Shaping a minibinder for a RelE/ParE family toxin

Our target is a RelE/ParE family toxin from a type II toxin-antitoxin system of the DPANN group.

Target sequence: MPYKVFFTHTFEKKLAKSEKSFQIRVDKILDRLMENPFTGKPLDVPWFREKKLGKQRIYFLVYEELKSVYLVNLSEKKDQQAIINSIRLLLDIYKKEIKELLKKKI

Starting binder, a minibinder of 79 residues: STQELKNFGETLAQEVVDRMKKEGSFDLMDAAMLLQPLIKKAVKEYGFTKDEAKLIFKFAIGFVYEAKKALEEEEEENQ

Backbone model:
């Protein structure tokens, strides 16, 4: 019953450049996301969410019908609005990506 | 016409893909950030409506997505 957690290239690239302490915080939250991804705050709809981790925010999409969570970006608060707007423009593409990733995990 | 908007979207997408190839980054978020000012410029120069600009973005980002998938498949074959 746990959710599968996937990461966009954007998220992975930003995480790799982040401080080790933030990387550890992200790693610790993965178990929570797998068990119940409706954590943090909803942004527009219940399935588009953010979670504050120190000074950073992670942004993720919950596909309940696919039992999947897609971590799509992270940022500090100052960049939040631009990132949220860009994620809204990419929602259809992210869903296509997650479906492709699920097909590869036979 | 819708075909004219699709053709314009493809032109903008090709410019973005070329920049992504040069920079070595195939990140869809970066593509979206590059497209927005290009579309704003086109609206000002060619008088596209707000709805037409949305369609141009839709066509352009779809084109970038397919180009990104094709380049990723090439990298997998070469590794």
């Amino acid at each position: 019953m746990p959710y599968k957690v996937f990461f966009t290239h954007t998220f992975e690239k930003k995480l790799a450049k982040s401080e080790k302490s933030f990387q550890i915080r992200v790693d610790k939250i993965l178990d929570r996301l797998m068990e119940n991804p409706f954590t943090g705050k909803p942004l527009d709809v219940p399935w588009f969410r953010e979670k504050k981790l120190g000074k950073q925010r992670i942004y993720f999409l919950v596909y309940e019908e696919l039992k999947s969570v897609y971590l799509v970006n992270l940022s500090e608060k100052k960049d939040q609005q631009a990132i949220i707007n860009s994620i809204r423009l990419l929602l259809d593409i992210y869903k296509k990506e997650i479906k492709e990733l699920l097909k590869k995990k036979i | 016409s819708t075909q004219e908007l699709k053709n314009f979207g493809e032109t903008l997408a090709q410019e973005v893909v070329d920049r992504m190839k040069k920079e070595g980054s195939f990140d869809l978020m970066d593509a979206a950030m590059l497209l927005q000012p290009l579309i704003k410029k086109a609206v000002k120069e060619y008088g596209f409506t707000k709805d037409e600009a949305k369609l141009i973005f839709k066509f352009a980002i779809g084109f970038v997505y397919e180009a990104k998938k094709a380049l990723e498949e090439e990298e997998e074959e070469n590794q």

The site is mostly helical, spanning target residues Ser86 to Lys104 and a patch around His9 and Thr10. Nothing here is measured: every structure and every effect on binding is a model's prediction. Our first lead is the starting binder, which the model cannot place confidently.

1. Relative to the current lead, Y65H makes a poorer predicted binder. A smaller, more polar ring replaces tyrosine on binder helix 3, but neither design docks reliably, so contacts offer no explanation.

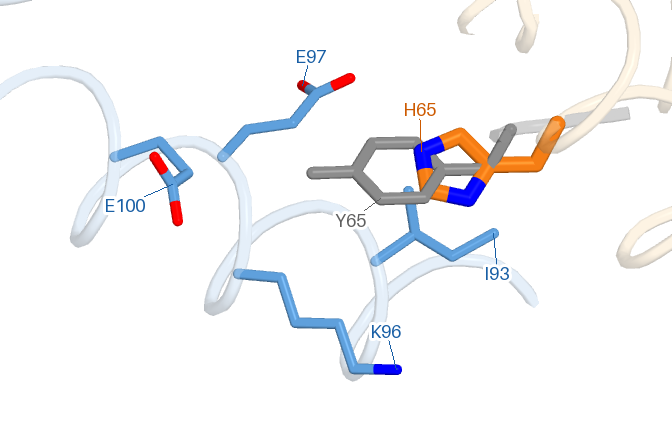
Y65H, with the old side chain gray, the new one orange, and target residues Ile93, Lys96, Glu97 and Glu100 blue. Throughout, dashed lines are the polar contacts of just the one model drawn; only those that persist from model to model count as bonds in the text.

2. The modeled complex suggests that D27Q+Y65W loosens binding. This mutant removes a charge from a binder loop and enlarges the ring at 65. Placement remains uncertain, and we cannot separate the two edits.

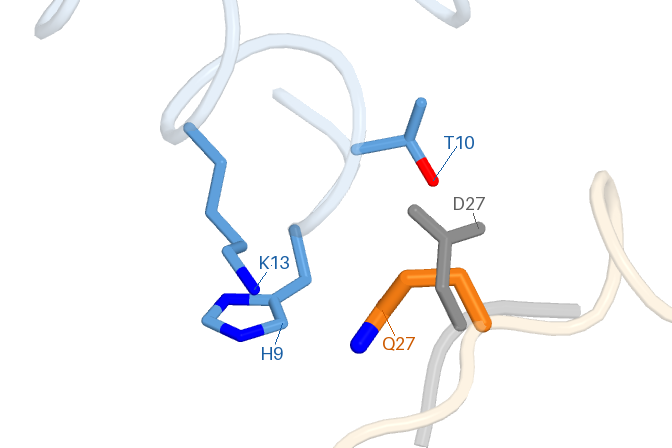
D27Q beside target His9, Thr10 and Lys13.

3. For L28I, predicted affinity is higher. Now we have a credible pose, with Ile28 of binder helix 2 against target Leu90, Ile93 and Tyr94. Isoleucine is as greasy as leucine but branches nearer the backbone, which may suit this hydrophobic patch. This becomes the current lead.

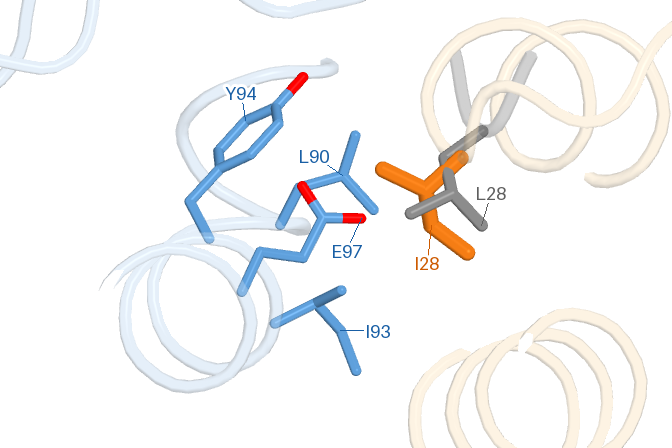
L28I with target Leu90, Ile93, Tyr94 and Glu97.

4. With S25V in place, the binder is predicted to outperform the current lead, so we keep it. Neither side chain at this loop position touches the target steadily. The only new contact brings binder Asp27 near the like charge of target Glu97, which hardly explains a gain.

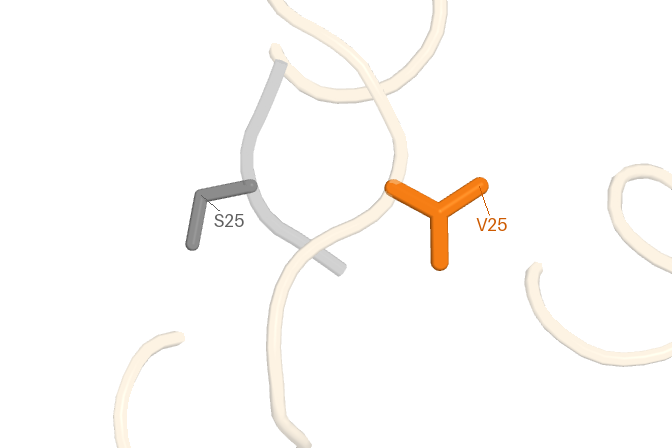
S25V, with the old binder laid onto the new pose and no target residue close enough to draw.

5. D30A makes a far poorer binder in the prediction. Asp30, on binder helix 2, forms a salt bridge with target Lys13; with alanine, the model no longer finds a reliable pose. The charge pairing may help hold this lead in place.

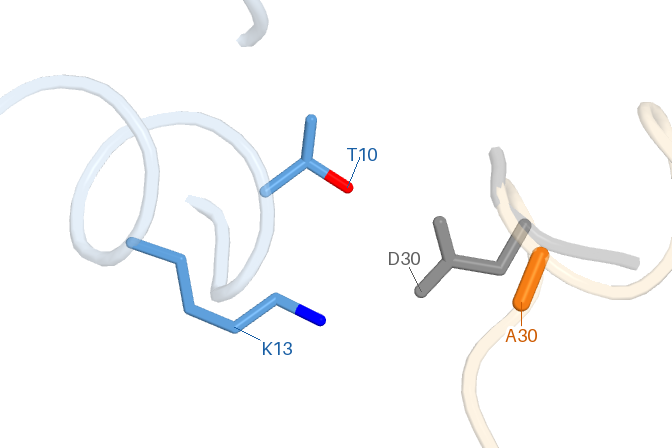
D30A laid onto the earlier design's pose, near target Thr10 and Lys13.

6. The model suggests that D27S+Y65Q greatly loosens binding. In the current lead, binder Asp27 rests on target His9 and hydrogen-bonds to Thr10, including its backbone, while binder Tyr65 lies against target Ile93, Lys96 and Glu97. The mutant has no dependable pose, and either substitution could be responsible.

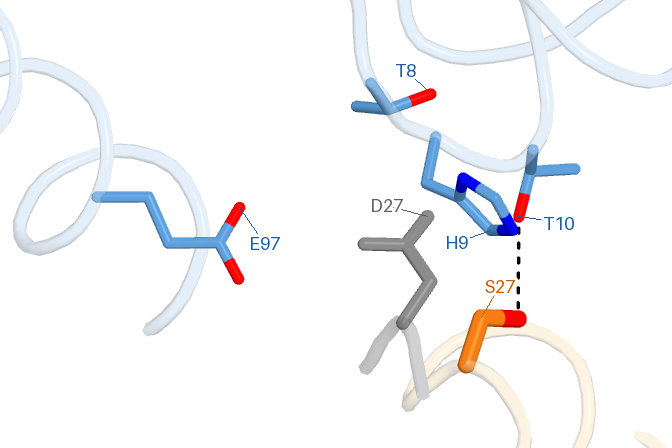
D27S among target Thr8, His9, Thr10 and Glu97.

7. For D27Q+E76T, predicted affinity is much lower. Glutamine removes the charge near target Glu97, but also replaces the carboxylate that bonds to Thr10. On binder helix 3, threonine cannot reproduce Glu76's salt bridge to target Lys104. Docking becomes uncertain, perhaps through both losses.

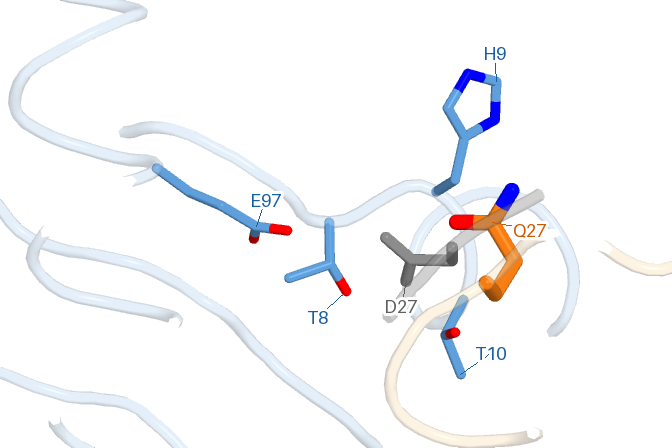
D27Q among target Thr8, His9, Thr10 and Glu97.

8. With A32S+Y65F, the binder is expected to outperform the current lead, and both edits carry forward. Ser32, on binder helix 2, touches target Leu90 as alanine does. Phe65 keeps tyrosine's contacts with target Ile93, Lys96 and Glu97, so the hydroxyl seems dispensable. Binder Val25 and Ile28 reach target His9 and Glu97, respectively. Binder Asp27 escapes the like charge of Glu97, though binder Lys69 approaches that of target Lys103. Neither edit can claim the gain alone.

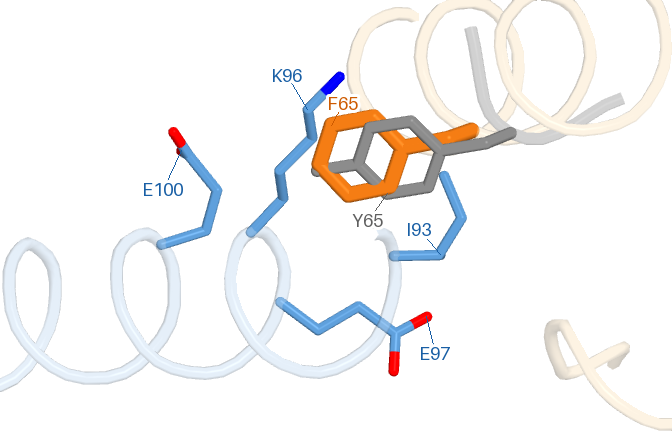
Y65F against target Ile93, Lys96, Glu97 and Glu100.

9. M33N+F57W makes a better predicted binder and becomes the current lead. On binder helix 3, Phe57 contacts target Leu89 and Leu90; tryptophan keeps Leu89 and hydrogen-bonds to its backbone, which phenylalanine's ring cannot do. Binder Asn33 grazes target Ser86, where methionine has no steady contact, and binder Gln36 settles on Leu89. Together these may outweigh the losses: binder Val25 leaves target His9, Asp27 its bond to the Thr10 backbone, and Glu72 its salt bridge to Lys104.

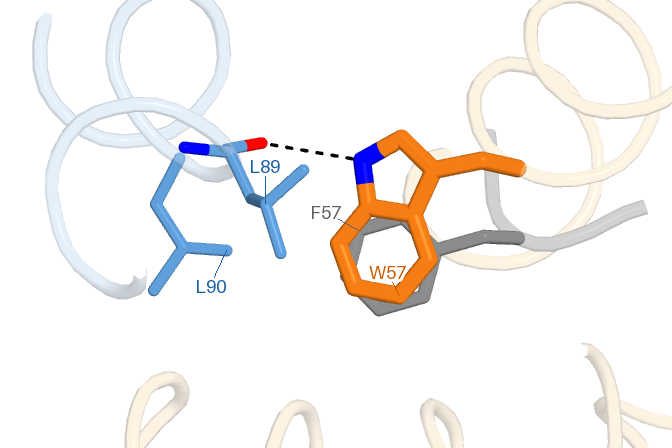
F57W beside target Leu89 and Leu90.

10. The modeled complex suggests that G62E loosens binding sharply. Gly62, on binder helix 3, just brushes target Ile93. Glutamate finds no steady partner and the binder docks differently, probably because a long, charged side chain fits poorly there.

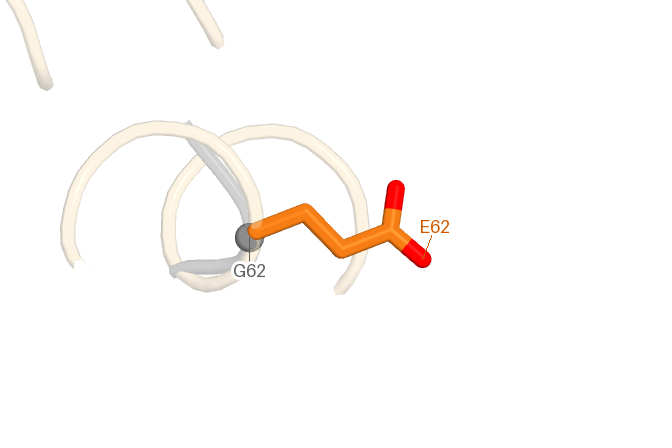
G62E, with the old binder laid onto the new pose and no target residue near enough to show.

11. For D30E, predicted affinity is lower. Binder Asp30 has by now no steady target contact, and the longer glutamate restores the salt bridge to target Lys13. The contacts leave the decline unexplained, and remind us that an added salt bridge need not help.

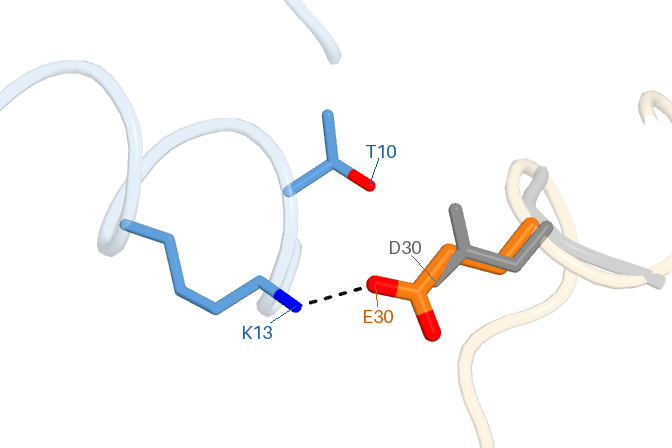
D30E near target Thr10 and Lys13.

12. With W57F+A67G, the binder is predicted to underperform the current lead. Phe57 still touches target Leu89 but loses the backbone hydrogen bond, and binder Gln36 leaves Leu89, although binder Asp27 gains bonds to the backbone of target His9 and Thr10. Position 67 has no steady contact either way, but glycine could weaken binder helix 3, so tryptophan's share remains uncertain.

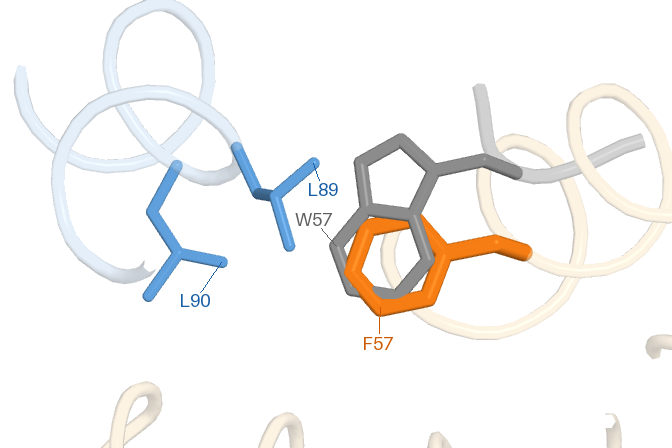
W57F beside target Leu89 and Leu90.

13. N33D+Q36E makes a much poorer predicted binder. Two amides on binder helix 2 become acids, their contacts with target Ser86 and Leu89 disappear, and the pose changes. Negative charge may be unwelcome against this uncharged surface.

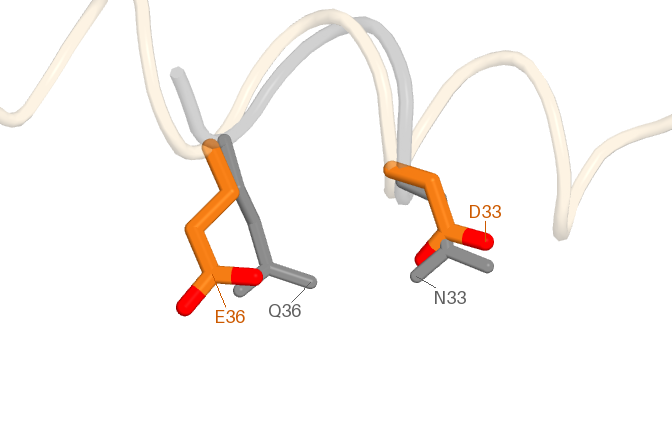
N33D+Q36E, with the old binder laid onto the new pose and no target residue within drawing range.

14. The model suggests that Q36Y+F65S loosens binding considerably. Binder Tyr36 lies on target Leu89, as glutamine does. Ser65, however, keeps only target Ile93, losing Lys96 and Glu97, while binder Ile28 and Lys69 lose their packing on target Glu97 and Glu100. The missing ring is the likelier cause, though this mutant does not isolate it.

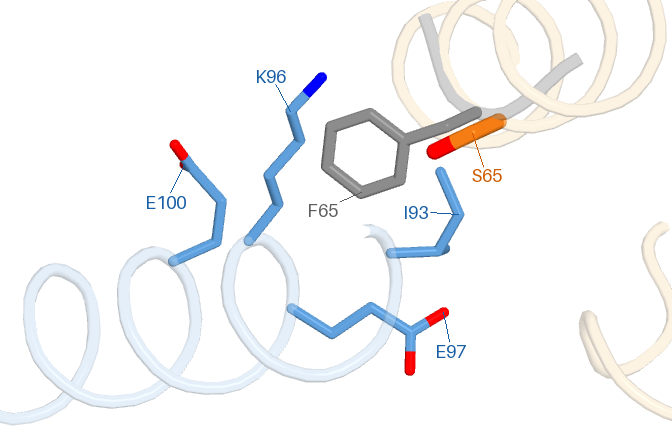
F65S with target Ile93, Lys96, Glu97 and Glu100.

15. For K68R, predicted affinity is lower. On binder helix 3, lysine only skims target Glu97, whereas arginine forms a salt bridge with it. Binder Asp27 also gains a bond to the backbone of target His9. The contacts look favorable and do not account for the result.

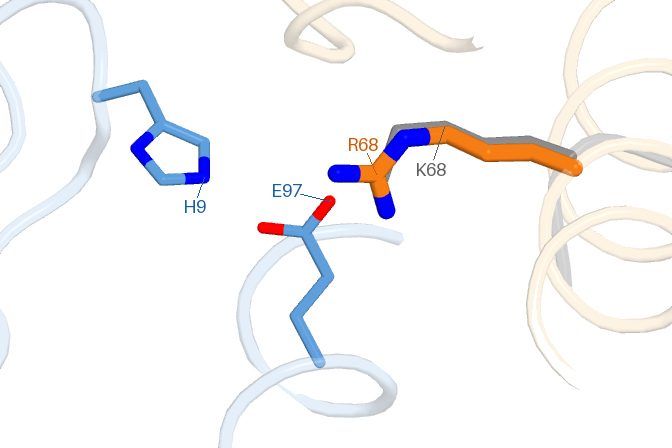
K68R near target His9 and Glu97.

16. With S32Y+W57M, the binder is expected to fall far behind the current lead. Bulky Tyr32 trades target Leu90 for Ser86 and Leu89, while Met57 scarcely reaches Leu89 and loses the backbone bond. Binder Ile28 leaves target Glu97, and binder Gln36 leaves Leu89. Binder Asp27 and Met29 gain contacts with target Thr10, but Asp27 again nears Glu97. Crowding at 32 and thinner packing at 57 could both contribute.

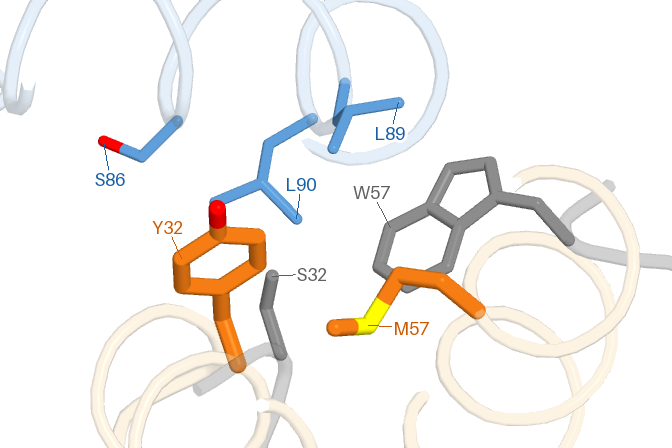
S32Y+W57M beside target Ser86, Leu89 and Leu90.

17. L71F makes a far poorer binder in the prediction. Neither residue at this position on binder helix 3 touches the target steadily, yet the pose changes. The ring may disturb the binder's own packing, but the contacts cannot tell us.

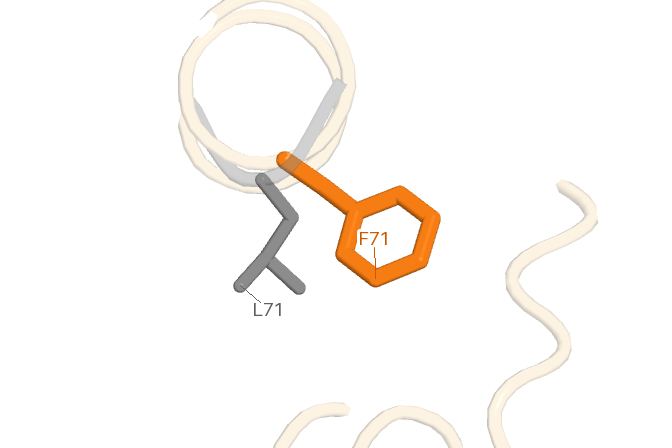
L71F, with the old binder laid onto the new pose and no target residue close enough to draw.

18. The modeled complex suggests that M29T greatly loosens binding. Met29, on binder helix 2, lies across target Ser86 and Leu90. Threonine holds neither, and the binder sits differently. The long, flexible, nonpolar side chain probably supplies reach that threonine lacks.

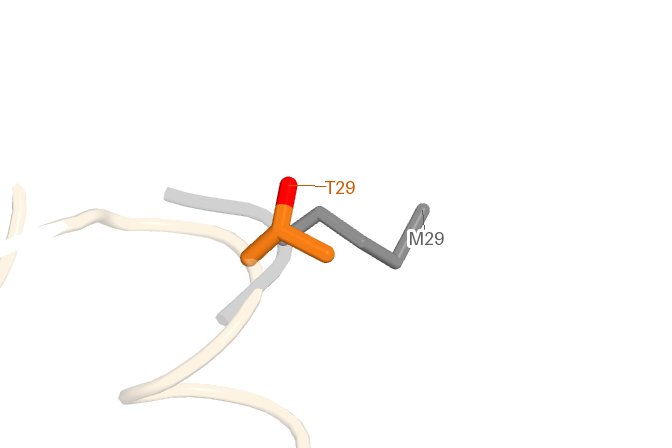
M29T, with the old binder laid onto the new pose and no target residue near enough to show.

Our best design is therefore mutant 9, carrying S25V+L28I+A32S+M33N+F57W+Y65F. It is predicted to bind far better than the starting binder, with a confidently modeled interface.

Final sequence: STQELKNFGETLAQEVVDRMKKEGVFDIMDASNLLQPLIKKAVKEYGFTKDEAKLIWKFAIGFVFEAKKALEEEEEENQ

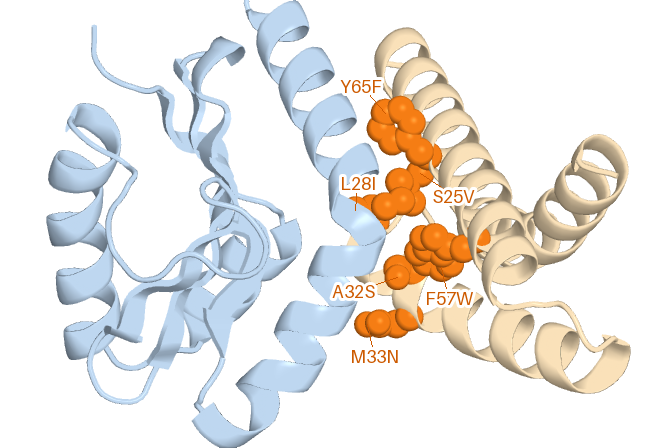
The final complex, with the target pale blue, the binder pale orange, and side chains that differ from the start as orange spheres.

So what does this target want? The predictions favor hydrophobic coverage of its Leu89, Leu90, Ile93 and Tyr94. On the binder, that means isoleucine at 28 and a long, nonpolar methionine at 29, with Ile61 also covering target Leu90 and Ile93. The best design adds phenylalanine at 65, tryptophan at 57 bonding to the target's Leu89 backbone, a small residue at 32 and neutral amides at 33 and 36, although these choices all come from paired edits.

Around that core, the predictions favor keeping binder Asp27 against target His9 and Thr10, with binder Lys69 and Glu76 pairing with target Glu100 and Lys104. They also favor Val25, Asp30 and Leu71 in the binder, despite their lack of steady contacts in the final complex. They argue against shortening 29, placing glutamate at 62, making 33 and 36 acidic together, or giving up the ring at 65. And they caution against lengthening 30 or swapping 68 just to gain a salt bridge: both edits make one, and both lower predicted affinity.